# Side-chain substitutions in a minibinder against a Tremellomycetes acylphosphatase

A helical tyrosine, offering both an aromatic face and a hydroxyl, sits between an arginine and a second tyrosine on the target, an acylphosphatase from Tremellomycetes. A script made substitutions in a 92-residue minibinder against this site, each time working from the running best. All structures and changes in binding described here were computed, and none was measured.

Target sequence: MGNDLIHYKVTGEVQGVNFRYYTQKEGNKLGLRGWVRNERDSSVEGVAAGPADKVKEFRVYLQKGPSAATVEKLHLVSEKHDASEEEISKALGGGSKGYEVR

Starting binder: GRNFDFERLARGLGPLRDLLVHRAVAAGDVDFAWDDFKDAAFYVLEAYFRRRGVTDEAEIEALQNRFIPYFVAYHRRRHDRLLARLRAEAAQ

Predicted complex (target, then binder):
Amino acid sequence: MGNDLIHYKVTGEVQGVNFRYYTQKEGNKLGLRGWVRNERDSSVEGVAAGPADKVKEFRVYLQKGPSAATVEKLHLVSEKHDASEEEISKALGGGSKGYEVR
Amino acid sequence: GRNFDFERLARGLGPLRDLLVHRAVAAGDVDFAWDDFKDAAFYVLEAYFRRRGVTDEAEIEALQNRFIPYFVAYHRRRHDRLLARLRAEAAQ
Repeated sequence: MGNDLIHYKVTGEVQGVNFRYYTQKEGNKLGLRGWVRNERDSSVEGVAAGPADKVKEFRVYLQKGPSAATVEKLHLVSEKHDASEEEISKALGGGSKGYEVR
Repeated sequence: GRNFDFERLARGLGPLRDLLVHRAVAAGDVDFAWDDFKDAAFYVLEAYFRRRGVTDEAEIEALQNRFIPYFVAYHRRRHDRLLARLRAEAAQ
């Protein structure tokens, strides 16, 4: 099985609660490549790429968030199964070595 | 050491606060400056707690959450005042 690639948005009370810090830690723990950032519309947005089972675990985490957060919804803007390295590289904006905060 | 002096830890983050506010103003991107500072503080706290022998992830998160009121009490006003001052100076 190849790599899955997701582009996601998390809504709720998700900014000001260190969501990016904990999401980076979880992404790196799962061996995923990607990024997470705060958006001006009060959401947290990101990309994650890696083995399908690890991306699934990451989605479960995003639906919970850190203890201080109140996640209302995880929105999958897009999802690709068996994404090519070219597709992943484009979503990452080049060569990302791990999971990072932007 | 299970009893951490959170007031002292908060004060020790003053230089980090000042650095990040200067960077945010210089970059012209201040929308998330407070959040960036709090995230950076969490990395510093994690390293500090691990050096003191706290290795359990849930315990580290609990300590970070207990620290938040001390962090906010010491830094929120100081951060916002510095940010406002530097933005005003940059606009001249």

In the starting model, binder helix 2 lay against target Asn18, Arg20 and Tyr21, helix 3 reached target Tyr21, Tyr22 and Ser67, and a binder loop met target Asn38, Glu39 and Arg40.

## Step 1

With p.Asp35Glu + p.Phe42Ser + p.Tyr43Thr + p.Glu46Asn, computed binding went down sharply. In helix 2, Phe42, Tyr43 and Glu46 had all engaged target Tyr21, while Asp35 hydrogen-bonded to target Asn38. The variant could not be placed reliably. Shorter side chains probably uncovered the tyrosine, although no substitution was isolated.

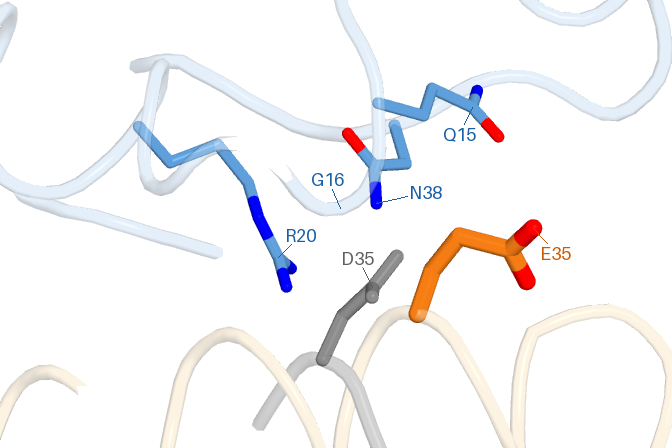
Binder p.Asp35Glu (old side chain gray, new orange) is shown with target Gln15, Gly16, Arg20 and Asn38 (blue). Only one of the repeated predictions is pictured each time, with dashes for its possible hydrogen bonds; only those that persist from model to model count as bonds in the text.

## Step 2

The substitution p.Arg81Glu left the ranking essentially unchanged and was not kept. Neither side chain at this helix 3 position held a steady target contact, which may explain why charge reversal was tolerated.

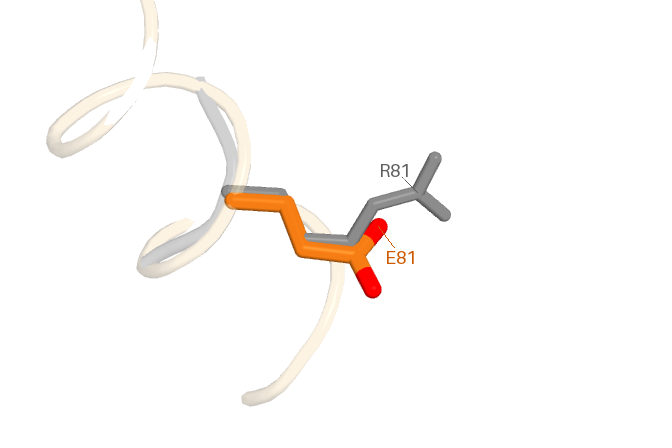
Binder p.Arg81Glu has no target residue near enough to draw.

## Step 3

The variant p.Asp29Arg + p.Phe32Thr + p.Arg50Val + p.Glu61Val ranked far lower. Its pose was uncertain. Loop residue Phe32 had rested against target Asn38 and Glu39, and Glu61 in helix 3 had hydrogen-bonded to target Ser67. Losing these side chains may have outweighed any relief of repulsion between binder Arg50 and target Lys25.

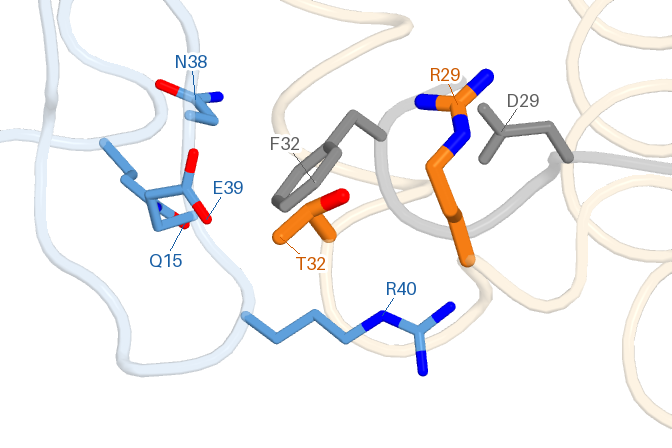
Binder p.Phe32Thr + p.Asp29Arg appears with target Gln15, Asn38, Glu39 and Arg40.

## Step 4

Computed binding held about level with p.Asp31Ala + p.Asp39Asn + p.Glu61Pro + p.Gln64Phe, so the starting design stayed. Positions 31 and 39 lost their salt bridges to target Arg40 and Arg20, respectively, and Pro61 made no hydrogen bond to target Ser67. However, binder Asn39 hydrogen-bonded to the backbone of target Tyr21 and Phe64 lay against that tyrosine, perhaps compensating.

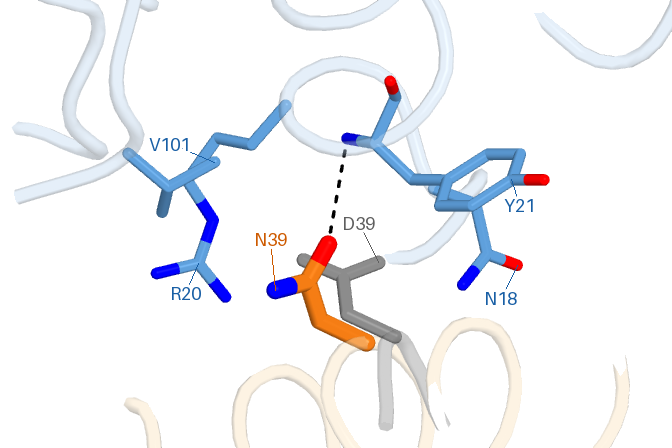
Binder p.Asp39Asn is shown with target Asn18, Arg20 and Tyr21.

## Step 5

The variant p.Asn65Gln outperformed the starting design in silico and became the running best. Longer by one methylene, this helix 3 amide hydrogen-bonded to target Tyr22 instead of Ser67, and binder Glu46 gained packing against target Lys25. The extra reach plausibly suited the tyrosine's hydroxyl.

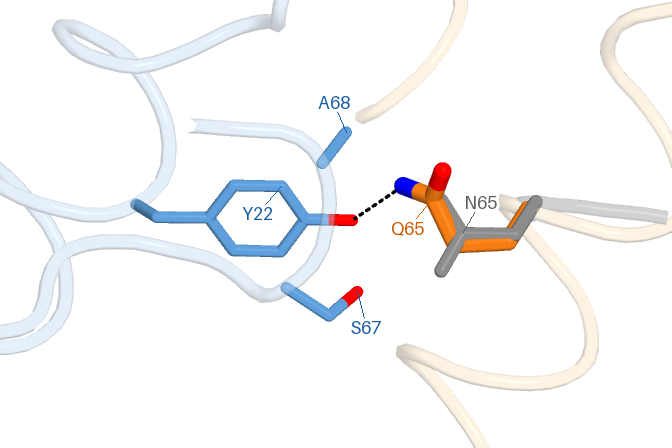
Binder p.Asn65Gln appears with target Tyr22, Ser67 and Ala68.

## Step 6

After p.Phe32Gln + p.Asp35Leu + p.Phe42Tyr + p.Gln64Phe, the modelled interaction got much weaker. No dependable complex emerged. Leucine could not reproduce the hydrogen bond from Asp35 to target Asn38, and a hydroxyl on ring 42 may have crowded target Asn18, Tyr21 and Tyr22. Phe64 had been tolerated in step 4, albeit in different company.

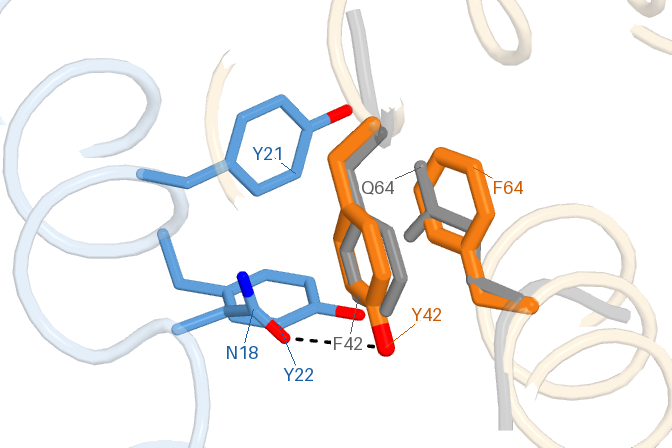
Binder p.Phe42Tyr + p.Gln64Phe is drawn with target Asn18, Tyr21 and Tyr22.

## Step 7

On its own, p.Ile68Arg ranked lower than the running best. Ile68 in helix 3 had made no steady contact, whereas arginine hydrogen-bonded to target Asn18 and the backbone of target Gly16 and Val17. Binder Lys38 shifted its packing from target Asn18 to Gly16. The added contacts did not explain the decline; stripping water from a charged group may have cost more than they returned.

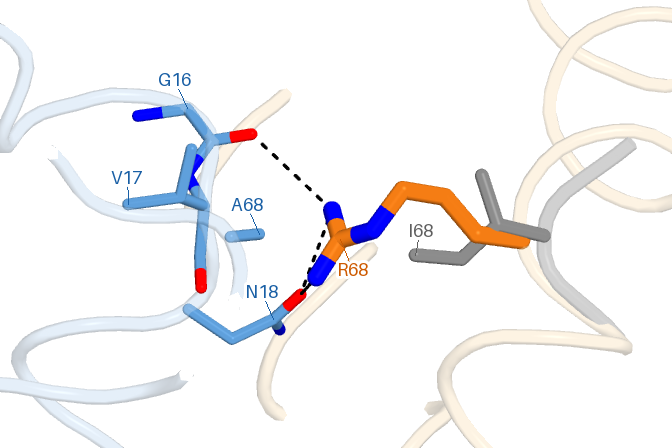
Binder p.Ile68Arg appears with target Gly16, Val17 and Asn18.

## Step 8

Computed binding went down with p.His79Phe. Neither ring at this helix 3 position engaged the target steadily, and the only contact change, new packing of binder Asp31 against target Arg40, did not account for the result.

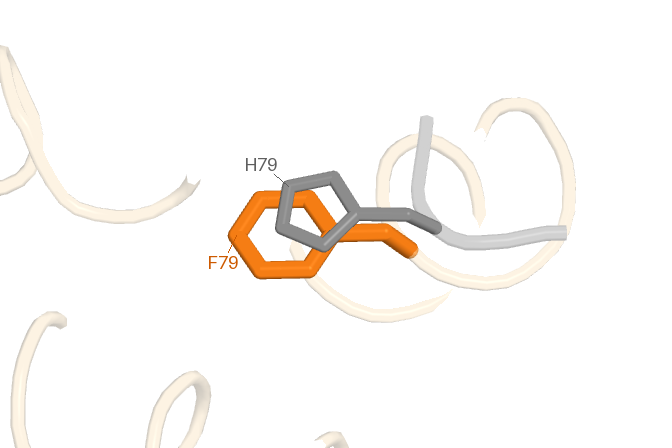
Binder p.His79Phe is shown with no target residue in drawing range.

## Step 9

The combination p.Asp35Gln + p.Asp36Arg + p.Phe42Leu + p.Tyr43Arg underperformed severely in silico. Its placement was unresolved. Asp36 had formed a salt bridge with target Arg20, so arginine there probably turned attraction into repulsion. Helix 2 also lost the rings that had flanked target Tyr21.

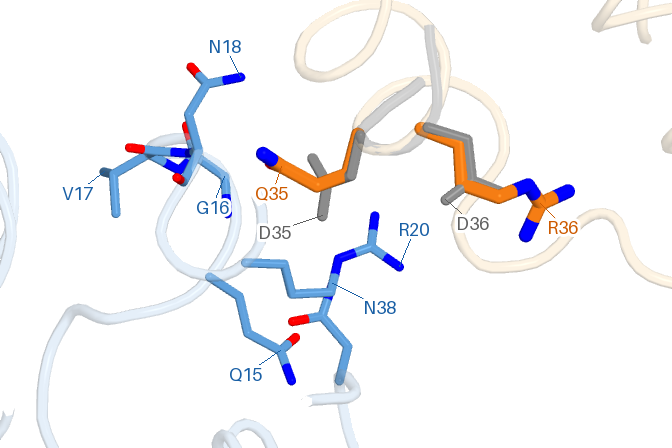
Binder p.Asp35Gln + p.Asp36Arg is laid onto the earlier pose, with target Asn18, Arg20 and Asn38.

## Step 10

With p.Asp36Gln + p.Asp39His + p.Gln64Leu + p.Gln65Ser, the design ranked far lower. The model gave no trustworthy arrangement. The carboxylates paired with target Arg20 were gone, as were the helix 3 glutamines that hydrogen-bonded to the target tyrosines. Either loss could have contributed.

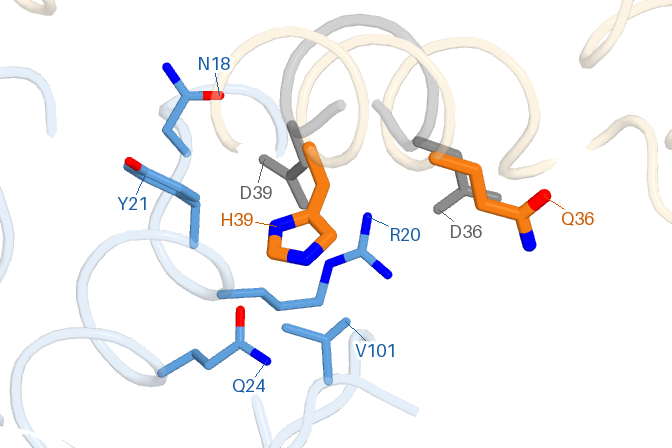
Binder p.Asp39His + p.Asp36Gln appears with target Asn18, Arg20 and Tyr21.

## Step 11

The set p.Phe32His + p.Lys38Arg + p.Tyr43Arg + p.Gln65Asn made the modelled interaction far weaker. New contacts could not be assigned with confidence. Tyr43 had leaned on target Tyr21 and hydrogen-bonded to target Gln24; a flexible cation may have been a poor replacement on a helix bearing target Arg20 and Lys25. The set also undid step 5.

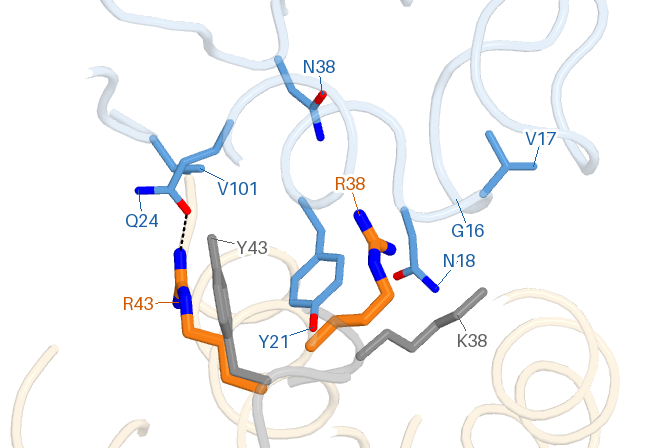
Binder p.Lys38Arg + p.Tyr43Arg is drawn with target Gly16, Asn18, Tyr21 and Gln24.

## Step 12

The substitution p.Ala33Glu underperformed in silico. Ala33 in helix 2 had no steady partner, and glutamate only grazed target Arg40. The pose shifted: binder Asp31 lost its salt bridge to that arginine, and Asp35 and Lys38 lost hydrogen bonds to target Asn38 and Gly16, respectively. New packing around target Gln15 and Gly16 apparently did not make up for this.

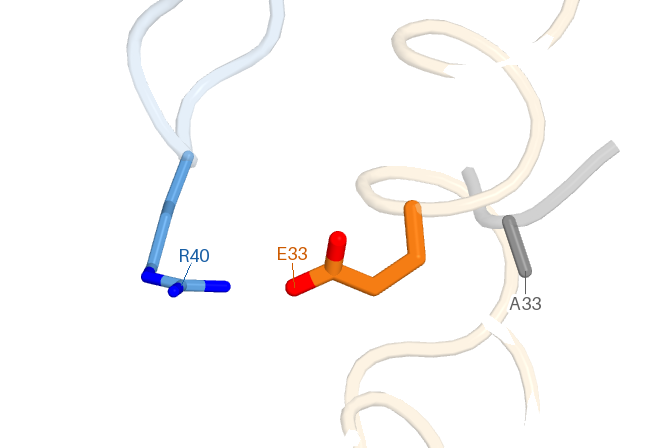
Binder p.Ala33Glu appears with target Arg40, the old binder laid onto the new pose.

## Step 13

With p.Val30Glu + p.Thr55Glu + p.Gln65Asp + p.Ile68Arg, computed binding went up, and all four were carried forward. Asp65 hydrogen-bonded to target Ser67 rather than Tyr22, while Arg68 lay against target Val17 and hydrogen-bonded to its backbone and to target Asn18. The loop glutamates made no steady contact. Because Arg68 alone had ranked lower, context seemed to matter. Asp65, a helical turn away, may have steadied the arginine, or added negative charge may have suited this basic site.

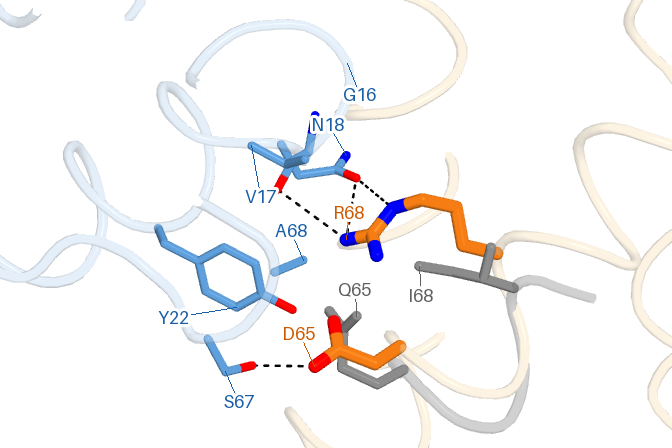
Binder p.Ile68Arg + p.Gln65Asp is shown with target Val17, Asn18, Tyr22 and Ser67.

## Step 14

The variant p.Phe32Arg + p.Lys38Leu + p.Phe42Gly + p.Gln64Ala ranked far below the new running best. Arg32 brought positive charge close to target Arg20. Gly42 and Ala64 scarcely reached the target tyrosines that their predecessors had engaged, and binder Asp39 lost contact with target Asn18 and Tyr21. Repulsion and a hollowed interface were both plausible causes.

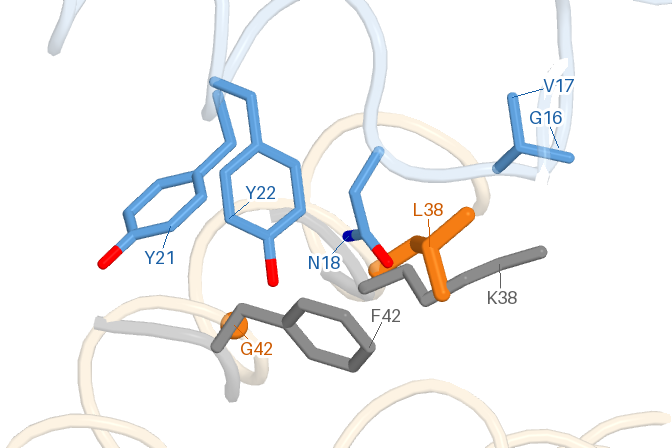
Binder p.Lys38Leu + p.Phe42Gly appears with target Gly16, Asn18, Tyr21 and Tyr22.

## Step 15

The combination p.Ala33Asp + p.Lys38Leu + p.Phe49Leu + p.Asp65Asn roughly tied with the running best and was not adopted. Leu38 kept the hydrogen bond from its backbone to target Asn18, and Asn65 still bonded to target Serine 67, which may explain the tolerance. Positions 33 and 49 had no steady partners. The binder loop lost its salt bridge to target Arg40 and some Phe32 packing without evident net cost.

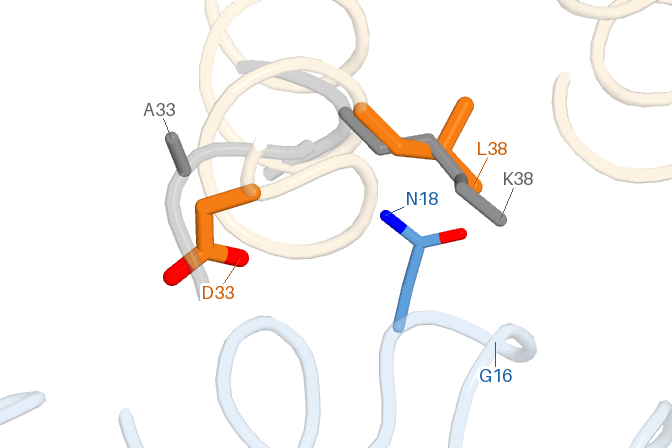
Binder p.Lys38Leu + p.Ala33Asp is drawn with target Gly16 and Asn18.

## Step 16

With p.Gln64Trp, computed binding fell steeply. Gln64 in helix 3 had hydrogen-bonded to target Tyr21 and Tyr22, and the variant had no reliable pose. Since phenylalanine also lacked those bonds yet was tolerated in step 4, the larger indole may simply not have fitted.

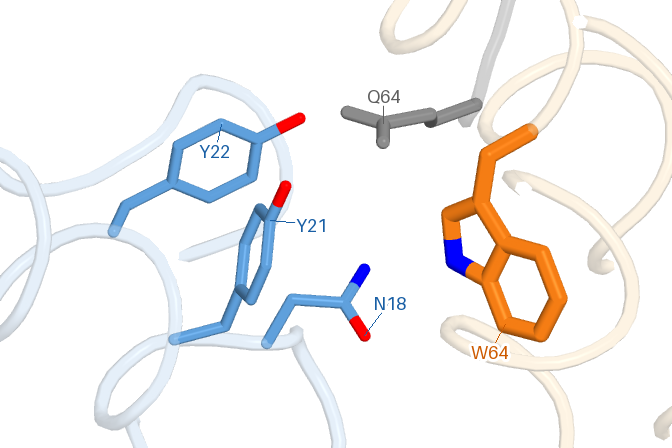
Binder p.Gln64Trp appears with target Asn18, Tyr21 and Tyr22.

## Step 17

The modelled interaction got much weaker with p.Asp36Tyr + p.Asp39Lys + p.Phe42Asn + p.Gln64Ile. No credible complex was obtained. Target Arg20 lost its acidic partners, one to a potentially repulsive lysine, while the target tyrosines lost the Phe42 ring and Gln64 amide. These effects could not be separated.

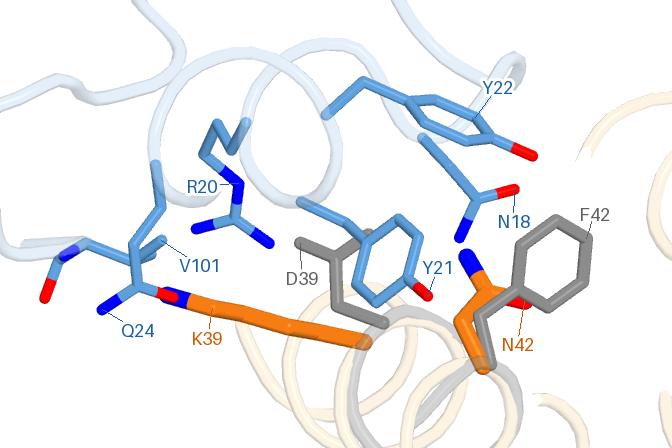
Binder p.Asp39Lys + p.Phe42Asn is laid onto the earlier pose, with target Asn18, Arg20, Tyr21 and Tyr22.

## Final design and site preferences

The overall best came from step 13 and ranked far higher than the start. It carried p.Val30Glu + p.Thr55Glu + p.Asn65Asp + p.Ile68Arg.

Final binder: GRNFDFERLARGLGPLRDLLVHRAVAAGDEDFAWDDFKDAAFYVLEAYFRRRGVEDEAEIEALQDRFRPYFVAYHRRRHDRLLARLRAEAAQ

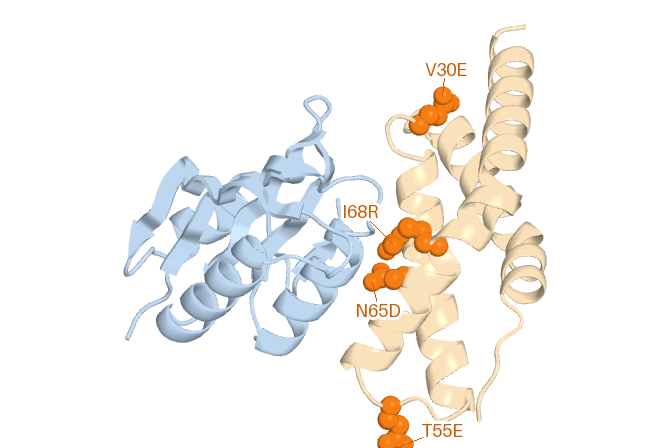
The final complex shows the target in pale blue and the binder in pale orange, with side chains that differ from the start as orange spheres.

The predictions favored a binder that surrounded target Tyr21 with aromatic Phe42 and Tyr43 and hydrogen-bonding Glu46 and Gln64, while acidic Asp36 and Asp39 met target Arg20. Every variant altering position 32, 36, 42 or 43 ranked far lower, although none of these was changed alone. Positions 38 and 65 were more permissive, and Asn39 was tolerated in one combination. Arg68, reaching target Val17 and Asn18, was favored only alongside Asp65, Glu30 and Glu55.

The predictions argued against tryptophan at binder position 64, glutamate at 33, phenylalanine at 79 and, less directly, small residues at 42 or positive charge facing target Arg20. Overall, they favored an aromatic ring at loop position 32, close-fitting rings and polar groups around the target's tyrosines, and carboxylates opposite its basic residues.